# Mutating a minibinder against a flavodoxin-family protein

The target is a flavodoxin/nitric oxide synthase protein from Thermaceae, possibly a single domain of it. Its site combines a largely hydrophobic helical surface with a short stretch of strand and several loops carrying charged residues.

Target sequence: MTDKPILIAYATRTGTTREIAEALGAGMARRRAQVEVKRMEDVDDLGRYVAAILGSAVREEMWLPEAIEFVRRHQEELRKIPVFYYVVSMTLANDTPQRAQEVLGYLRPVRALVEPVDIGLFAGALDKGKLSPVIRLMLTKKGFPEGDWRDWDAVRAWGERVWQLLRQEEMSGF

Starting binder, 68 residues: RRRRPRFRRLFEEKKDEYSGYGGDDFADLLEDLFEELLDIDEVFSKEEFEELIELMFDFVFERDLRRR

Folding the sequences together gives this model.
Amino acid sequence: MTDKPILIAYATRTGTTREIAEALGAGMARRRAQVEVKRMEDVDDLGRYVAAILGSAVREEMWLPEAIEFVRRHQEELRKIPVFYYVVSMTLANDTPQRAQEVLGYLRPVRALVEPVDIGLFAGALDKGKLSPVIRLMLTKKGFPEGDWRDWDAVRAWGERVWQLLRQEEMSGF
Amino acid sequence: RRRRPRFRRLFEEKKDEYSGYGGDDFADLLEDLFEELLDIDEVFSKEEFEELIELMFDFVFERDLRRR
């Protein structure tokens, strides 16, 4: 194993995607991997990382614009290392094969830039406490429930899968 | 090369219905609230999102009237 850490970088608007990044990071740290969990905007040099796990929420049926731009800006460096994507989408609150295919479609722009080794698909959460008072009141008036549909066992299982795939990459290089 | 998203078009259409109303604060607040709704747009069906745009305008308009 090189001395280079694994990057986990995320783009989020309400924090749901960050919390998944933090859980993935904790799992890697328990395996004694060097890991850095950062906002994509805080990443300055990809040359220092051995692999990248990149996650984003969805807006308007795509990864967040800043996440797509991050991959575009860094695509040459990202192509030199194993890259994994995860997506946080409320479409997966009811997880069917059809819904999974819809969410995979949301990744088309970023996959055109850099093809990942593997993709994680995760449901999101709606916490009205994270919203402005006006929006919170509007959602309450219309009867929209808050909730957390994230499957933390699935997140942990995917983190384990990423780790095993990274170990396979190292074994192939021998 | 920019494409207006479907929800952006609905917002702009509704904003045109208030054409000639209000000051800069009215327009600024509407834009901020619309961007916040877009950040959670997946939670809603198309019909639900349109209803929230309408409600957003009602809230901001009523609030602006109270300031007068």

Target residues are labelled as such, and all others are the binder's. Each mutant is made from, and compared with, the template: the best design so far. All structures and binding effects here come from computation rather than experiment.

## P5E+K15Y+D41H+E42D

D41 hydrogen-bonds to target E60's backbone and E42 to target S89, M90 and T91, while P5 and K15 lack steady contacts. What does P5E+K15Y+D41H+E42D do?

Prediction: It greatly underperforms in silico. No reliable bound arrangement emerges, so contacts cannot identify the responsible mutation.

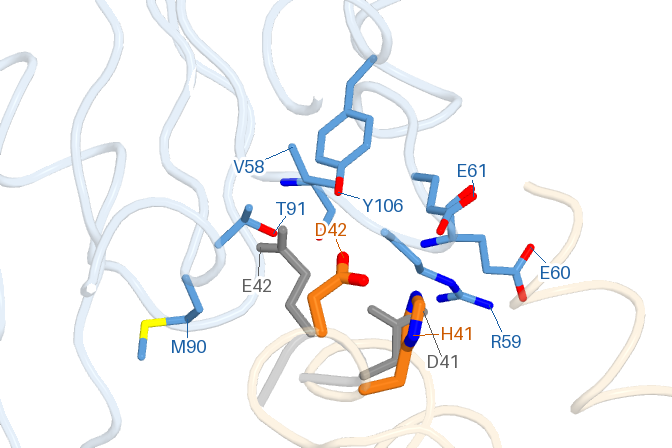
E42D and D41H overlaid on the template's pose near target E60, M90 and T91, with old side chains gray, new ones orange and target residues blue. Here and below, any dashes link polar atoms that lie close in one sampled model; the text goes by what most predictions agree on, which may be fewer bonds.

## V43M+E48Q

V43, in helix 2, only grazes target M90 and L126, and E48 rests on target F144. How does V43M+E48Q fare?

Prediction: It is predicted to boost binding and becomes the template. M43 nestles against target M90 and L126, while Q48 keeps the old contact. The longer hydrophobic side chain probably fills space that valine leaves open, though neither mutation is tested alone.

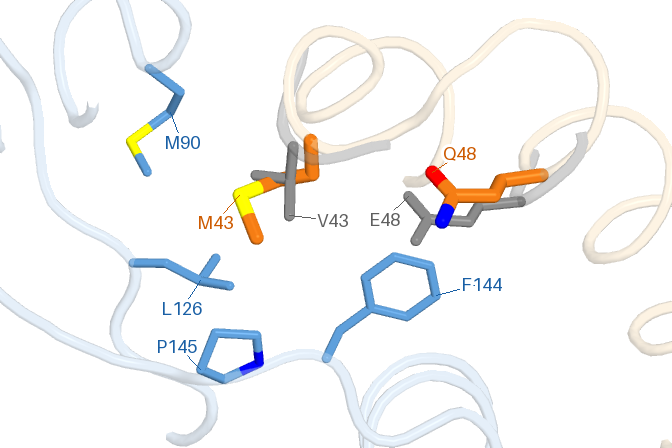
V43M and E48Q with target M90, L126 and F144.

## E36H+F44L+F59L

E36 hydrogen-bonds to target S132, F44 meets target L139 and F144, and F59 covers target V134, L137, M138 and K141. What follows from E36H+F44L+F59L?

Prediction: The combination is predicted to be strongly deleterious. The binder shifts, H36 lacks the hydrogen bonds, and both leucines touch less. Polar and hydrophobic losses may both contribute.

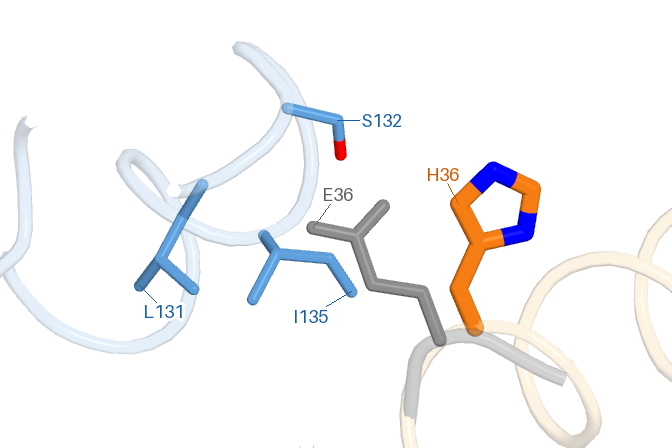
E36H beside target L131, S132 and I135.

## Q48E+F59W

Q48 lies against target F144, and F59 along the target helix from V134 to K141. What about Q48E+F59W?

Prediction: This pair is predicted to diminish binding sharply. W59 retains only target V134, the binder moves, and L52 loses target L139 and F144. Since E48 merely restores the starting residue, tryptophan's bulk is the likelier cause.

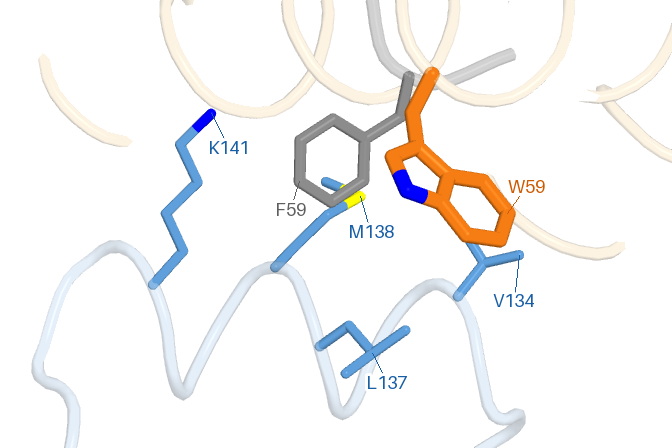
F59W with target V134, L137, M138 and K141.

## L33K+E36D+D39N+F59H

L33 and F59 contact the target's hydrophobic helix, E36 bonds to target S132, and D39 forms salt bridges with target R13 and R59. Where does L33K+E36D+D39N+F59H land?

Prediction: It underperforms badly in silico, with no dependable placement. Putting polar groups against a hydrophobic surface while neutralizing a paired charge is plausibly costly.

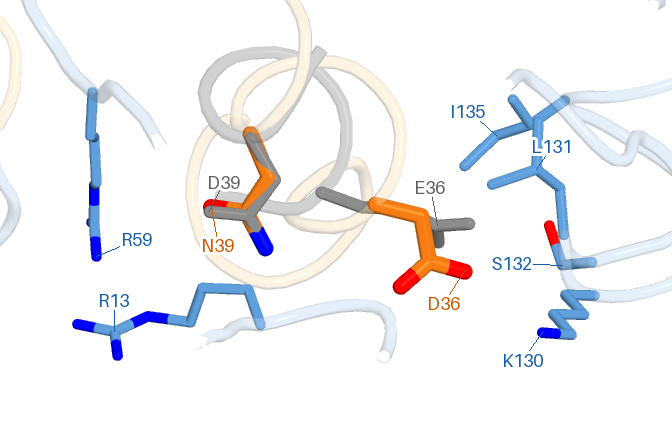
E36D and D39N near target R13, R59 and S132.

## E35R+I40R+M43Y+F59Y

E35 pairs with target R59, I40 brushes hydrophobic target residues, M43 meets target M90 and L126, and F59 lines the target helix. What does E35R+I40R+M43Y+F59Y bring?

Prediction: It is predicted to be highly deleterious, and its placement is uncertain. R35 may repel target R59, and R40 would bring charge into nonpolar surroundings.

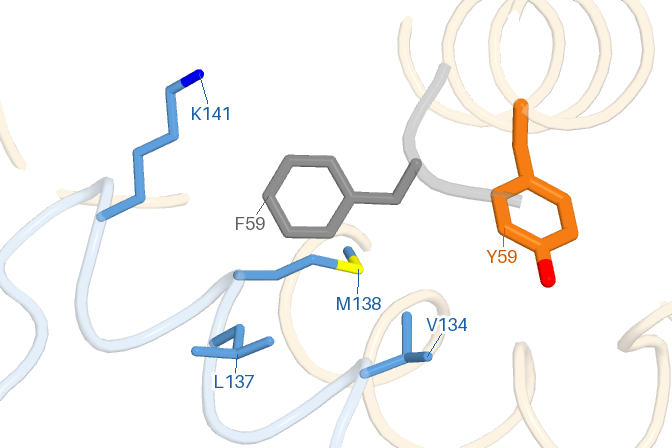
F59Y overlaid on the template's pose beside target V134, L137, M138 and K141.

## E36R+I40V+F44L

E36 bonds to target S132, I40 skims target L131, and F44 touches target L139 and F144. How does E36R+I40V+F44L compare?

Prediction: These mutations are predicted to diminish binding greatly. V40 settles against target L131, but R36 loses the hydrogen bonds and L44 loses target F144. Those losses apparently outweigh new contacts near the binder's N-terminus.

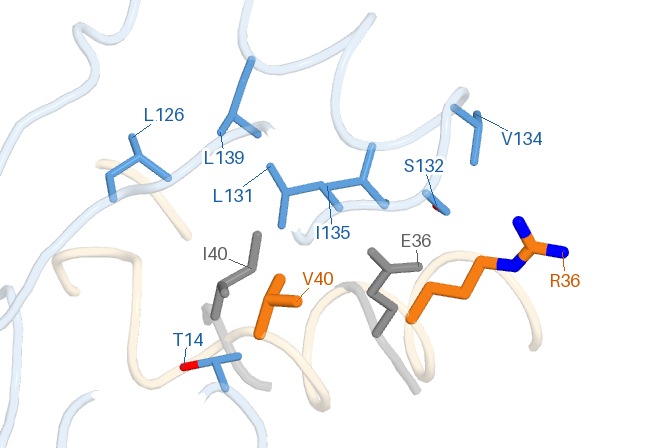
E36R and I40V with target L131, S132 and I135.

## M43Y+F59L

M43 sits against target M90 and L126, while F59 spreads over the target helix. What is the effect of M43Y+F59L?

Prediction: It is predicted to be neutral, and the template stays. Y43 additionally reaches target F144 and P145, hydrogen-bonding to the latter's backbone, while L59 keeps only target L137. A gain may offset a loss, or neither may matter much.

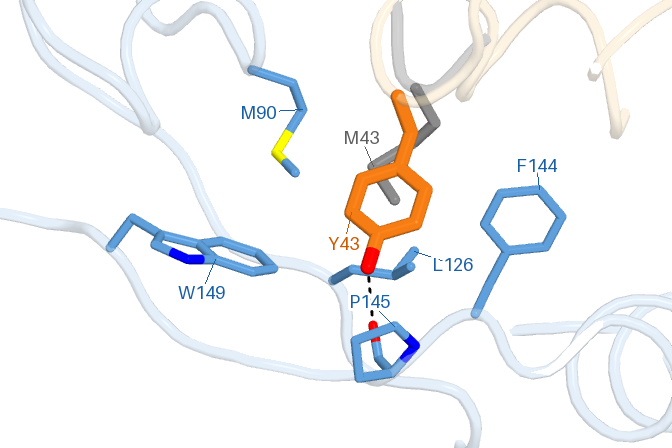
M43Y among target M90, L126, F144 and P145.

## E42D+E51D+F59V

E42 bonds to target S89, M90 and T91, E51 pairs with target K142, and F59 lies on the target helix. What happens when E42D+E51D+F59V shortens all three?

Prediction: The mutant outperforms in silico and becomes the template. D42 keeps hydrogen bonds to target S89 and M90, D51 hardly reaches target K142, and V59 touches only target V134. These reduced contacts do not explain the gain.

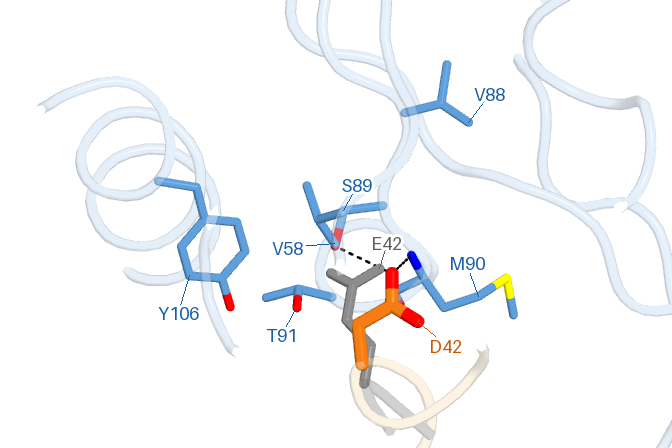
E42D with target S89, M90 and T91.

## E36K+V59A

E36 hydrogen-bonds to both the backbone and side chain of target S132, and V59 touches target V134. What should we expect from E36K+V59A?

Prediction: The pair is predicted to be strongly deleterious. K36 only grazes the target, and A59 has no steady contact. Lysine cannot accept hydrogen bonds as glutamate does, a likely cause, though alanine may contribute.

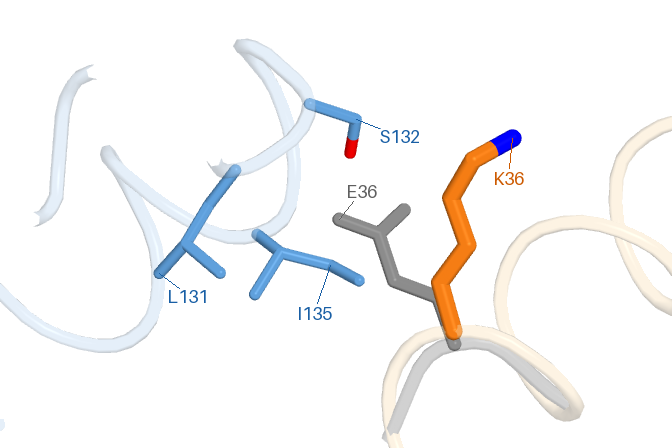
E36K near target L131, S132 and I135.

## L37N+L38M+D41S+L55F

L37 contacts target I135 and M138, L38 and D41 meet the loop around target E60, and L55 contacts target M138 and K142. How does L37N+L38M+D41S+L55F do?

Prediction: In silico it underperforms by a wide margin, yielding no trustworthy complex. Polar asparagine facing the hydrophobic helix is one possible reason.

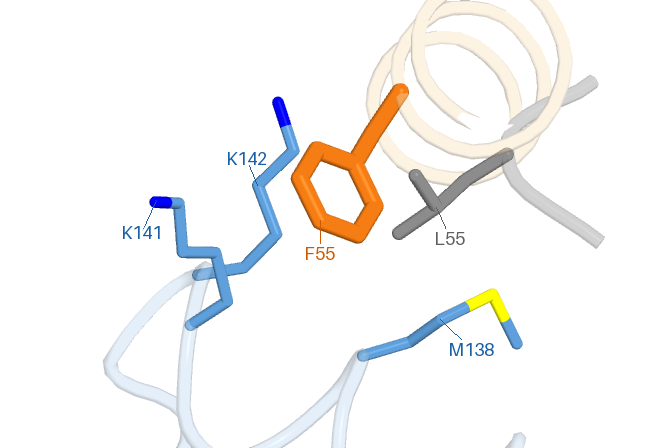
L55F beside target M138, K141 and K142.

## R2H+R4K+D39W+M56L

D39 bridges to target R13 and R59, M56 touches target M138, and R2 and R4 make little or no contact. What comes of R2H+R4K+D39W+M56L?

Prediction: It is predicted to diminish binding severely. L56 preserves its contact and W39 still leans on target R13, but both salt bridges vanish, suggesting that the negative charge matters.

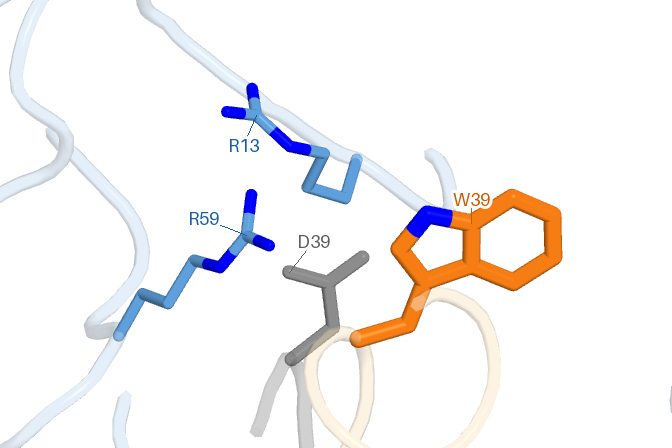
D39W with target R13 and R59.

## F7R+L29E+K46M+R63I

F7 and L29 have no steady partners, K46 brushes target E61, and R63 rests on target V134. What does F7R+L29E+K46M+R63I change?

Prediction: The set is predicted to be beneficial and becomes the template. R7, in helix 1, gains a salt bridge to target E61, while the other three make little or no contact. That charge pair may explain the gain, but it is not isolated.

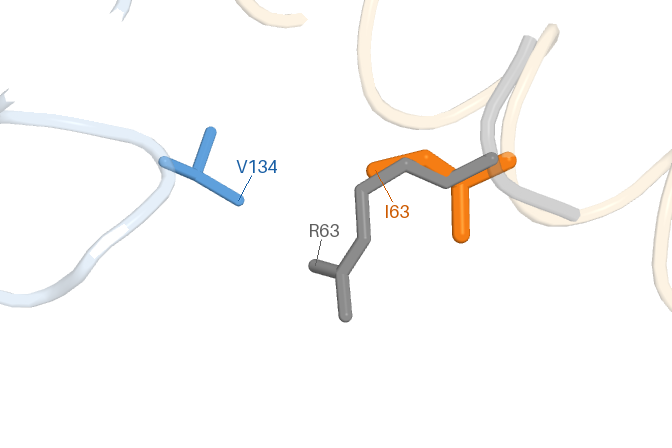
R63I beside target V134.

## R4S+R8H

Neither R4, in the N-terminal loop, nor R8, in helix 1, steadily touches the target. Does R4S+R8H matter?

Prediction: It is predicted to be neutral and is not kept. S4 skims target E60 and E61, and H8 hydrogen-bonds to target E60, perhaps merely replacing a bond to water.

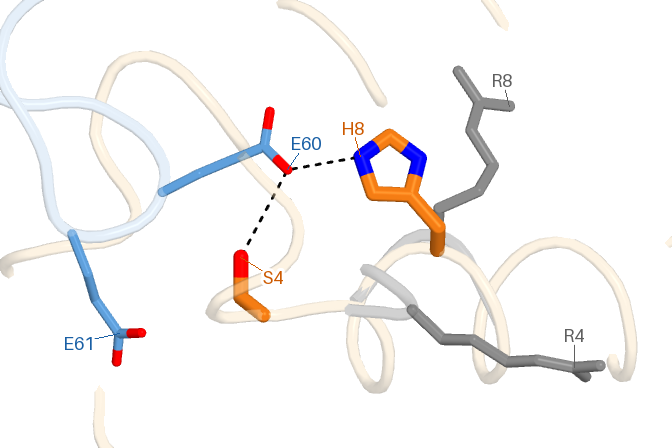
R4S and R8H near target E60 and E61, with the template overlaid on the mutant's pose.

## L33W+L38T+D42W+L52Y

L33 and L52 contact the target helix, L38 meets target R59 and E60, and D42 bonds to target S89, M90 and T91. What results from L33W+L38T+D42W+L52Y?

Prediction: The mutant underperforms heavily in silico. W42 trades its hydrogen bonds for contact with target L139 and F144, the binder shifts, and R7 and E35 lose their salt bridges. Tryptophan probably cannot fit aspartate's polar niche.

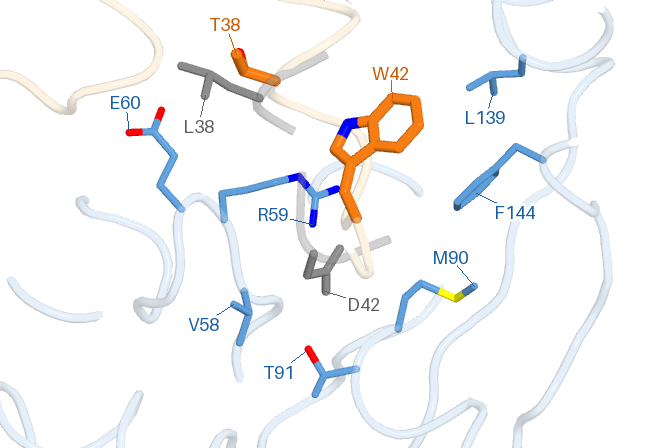
D42W and L38T with target R59, E60, L139 and F144.

## L38K+D41K+D42W+M56W

L38 and D41 adjoin target R59 and E60, D42 bonds around target S89, and M56 touches target M138. How about L38K+D41K+D42W+M56W?

Prediction: It is predicted to diminish binding drastically, and no convincing arrangement appears. The lysines may repel target R59, while tryptophan removes a hydrogen-bonding carboxylate.

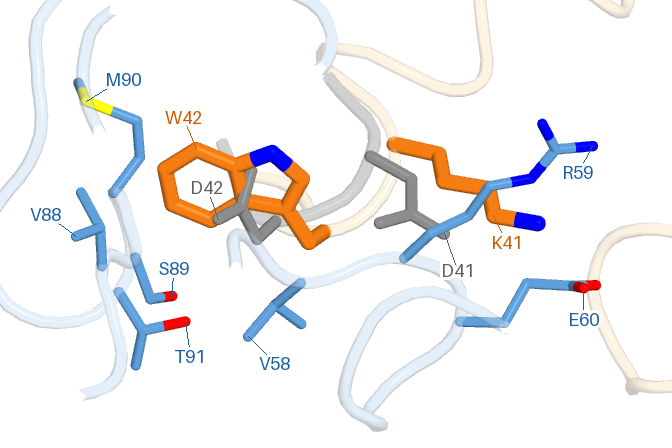
D42W and D41K overlaid on the template's pose near target R59, E60 and S89.

## R4S+E13D

R4 and the helix 1 residue E13 both lack lasting target contacts. What does R4S+E13D do?

Prediction: Binding is predicted to stay about the same, so the template stands. Neither replacement engages the target, which probably explains the result.

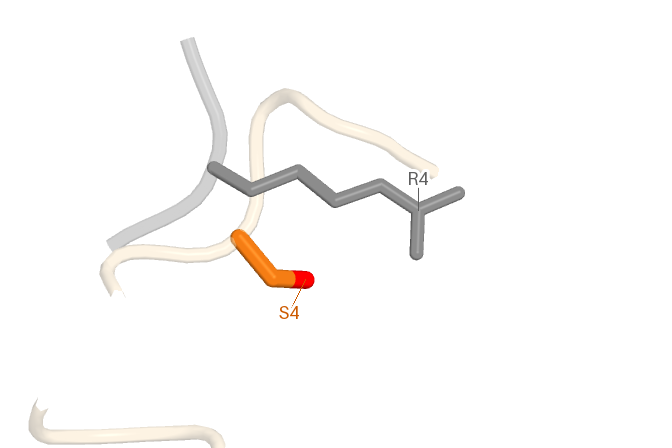
R4S, with no target residue close enough to draw.

## E13D+A27F

Like E13, A27 in helix 2 has no steady target partner. How does E13D+A27F fare?

Prediction: This pair is predicted to be neutral and is not adopted. Neither new residue makes a lasting contact, and a larger hydrophobic group presumably offers little without a surface to cover.

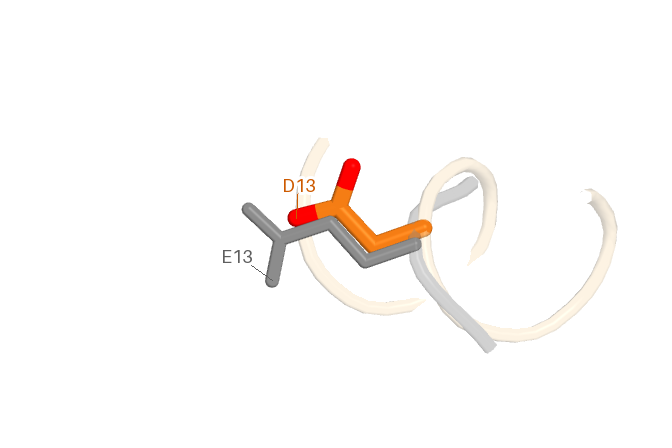
E13D, with no target residue within drawing range.

## The design with F7R+L29E+E42D+V43M+K46M+E48Q+E51D+F59V+R63I

The best design accumulates V43M+E48Q, E42D+E51D+F59V and F7R+L29E+K46M+R63I. It far outperforms the starting binder in silico, and its interface is modelled with confidence.

Final sequence: RRRRPRRRRLFEEKKDEYSGYGGDDFADELEDLFEELLDIDDMFSMEQFEDLIELMFDVVFEIDLRRR

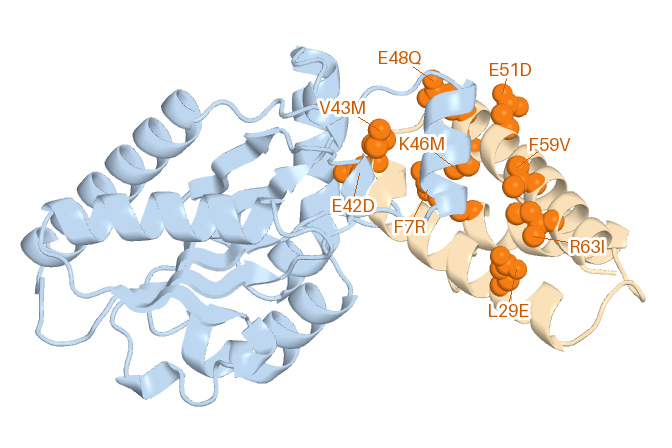
The final complex, with the target pale blue, the binder pale orange and side chains that differ from the start as orange spheres.

What, then, does this target want? Because mutations arrive in groups, the lessons for single positions are inferences.

The predictions favor acidic side chains along helix 2: E35 and D39 facing the target's arginines, E36 at target S132, D41 at target E60's backbone, and aspartate or glutamate at 42 beside target S89 and M90. In helix 1, R7 can add a salt bridge to target E61.

They also favor hydrophobic cover: L33 and L37 at target I135, F44 and L52 at target L139 and F144, and L55 and M56 at target M138. Position 43 suits methionine, and apparently tyrosine, reaching target M90 and L126. Position 59 needs no aromatic ring, since valine serves.

The predictions disfavor mutants that replace E36, remove the charge at 39 or 41, shrink F44 to leucine, put polar residues at 33, 37 or 40, or place tryptophan at 42 or 59.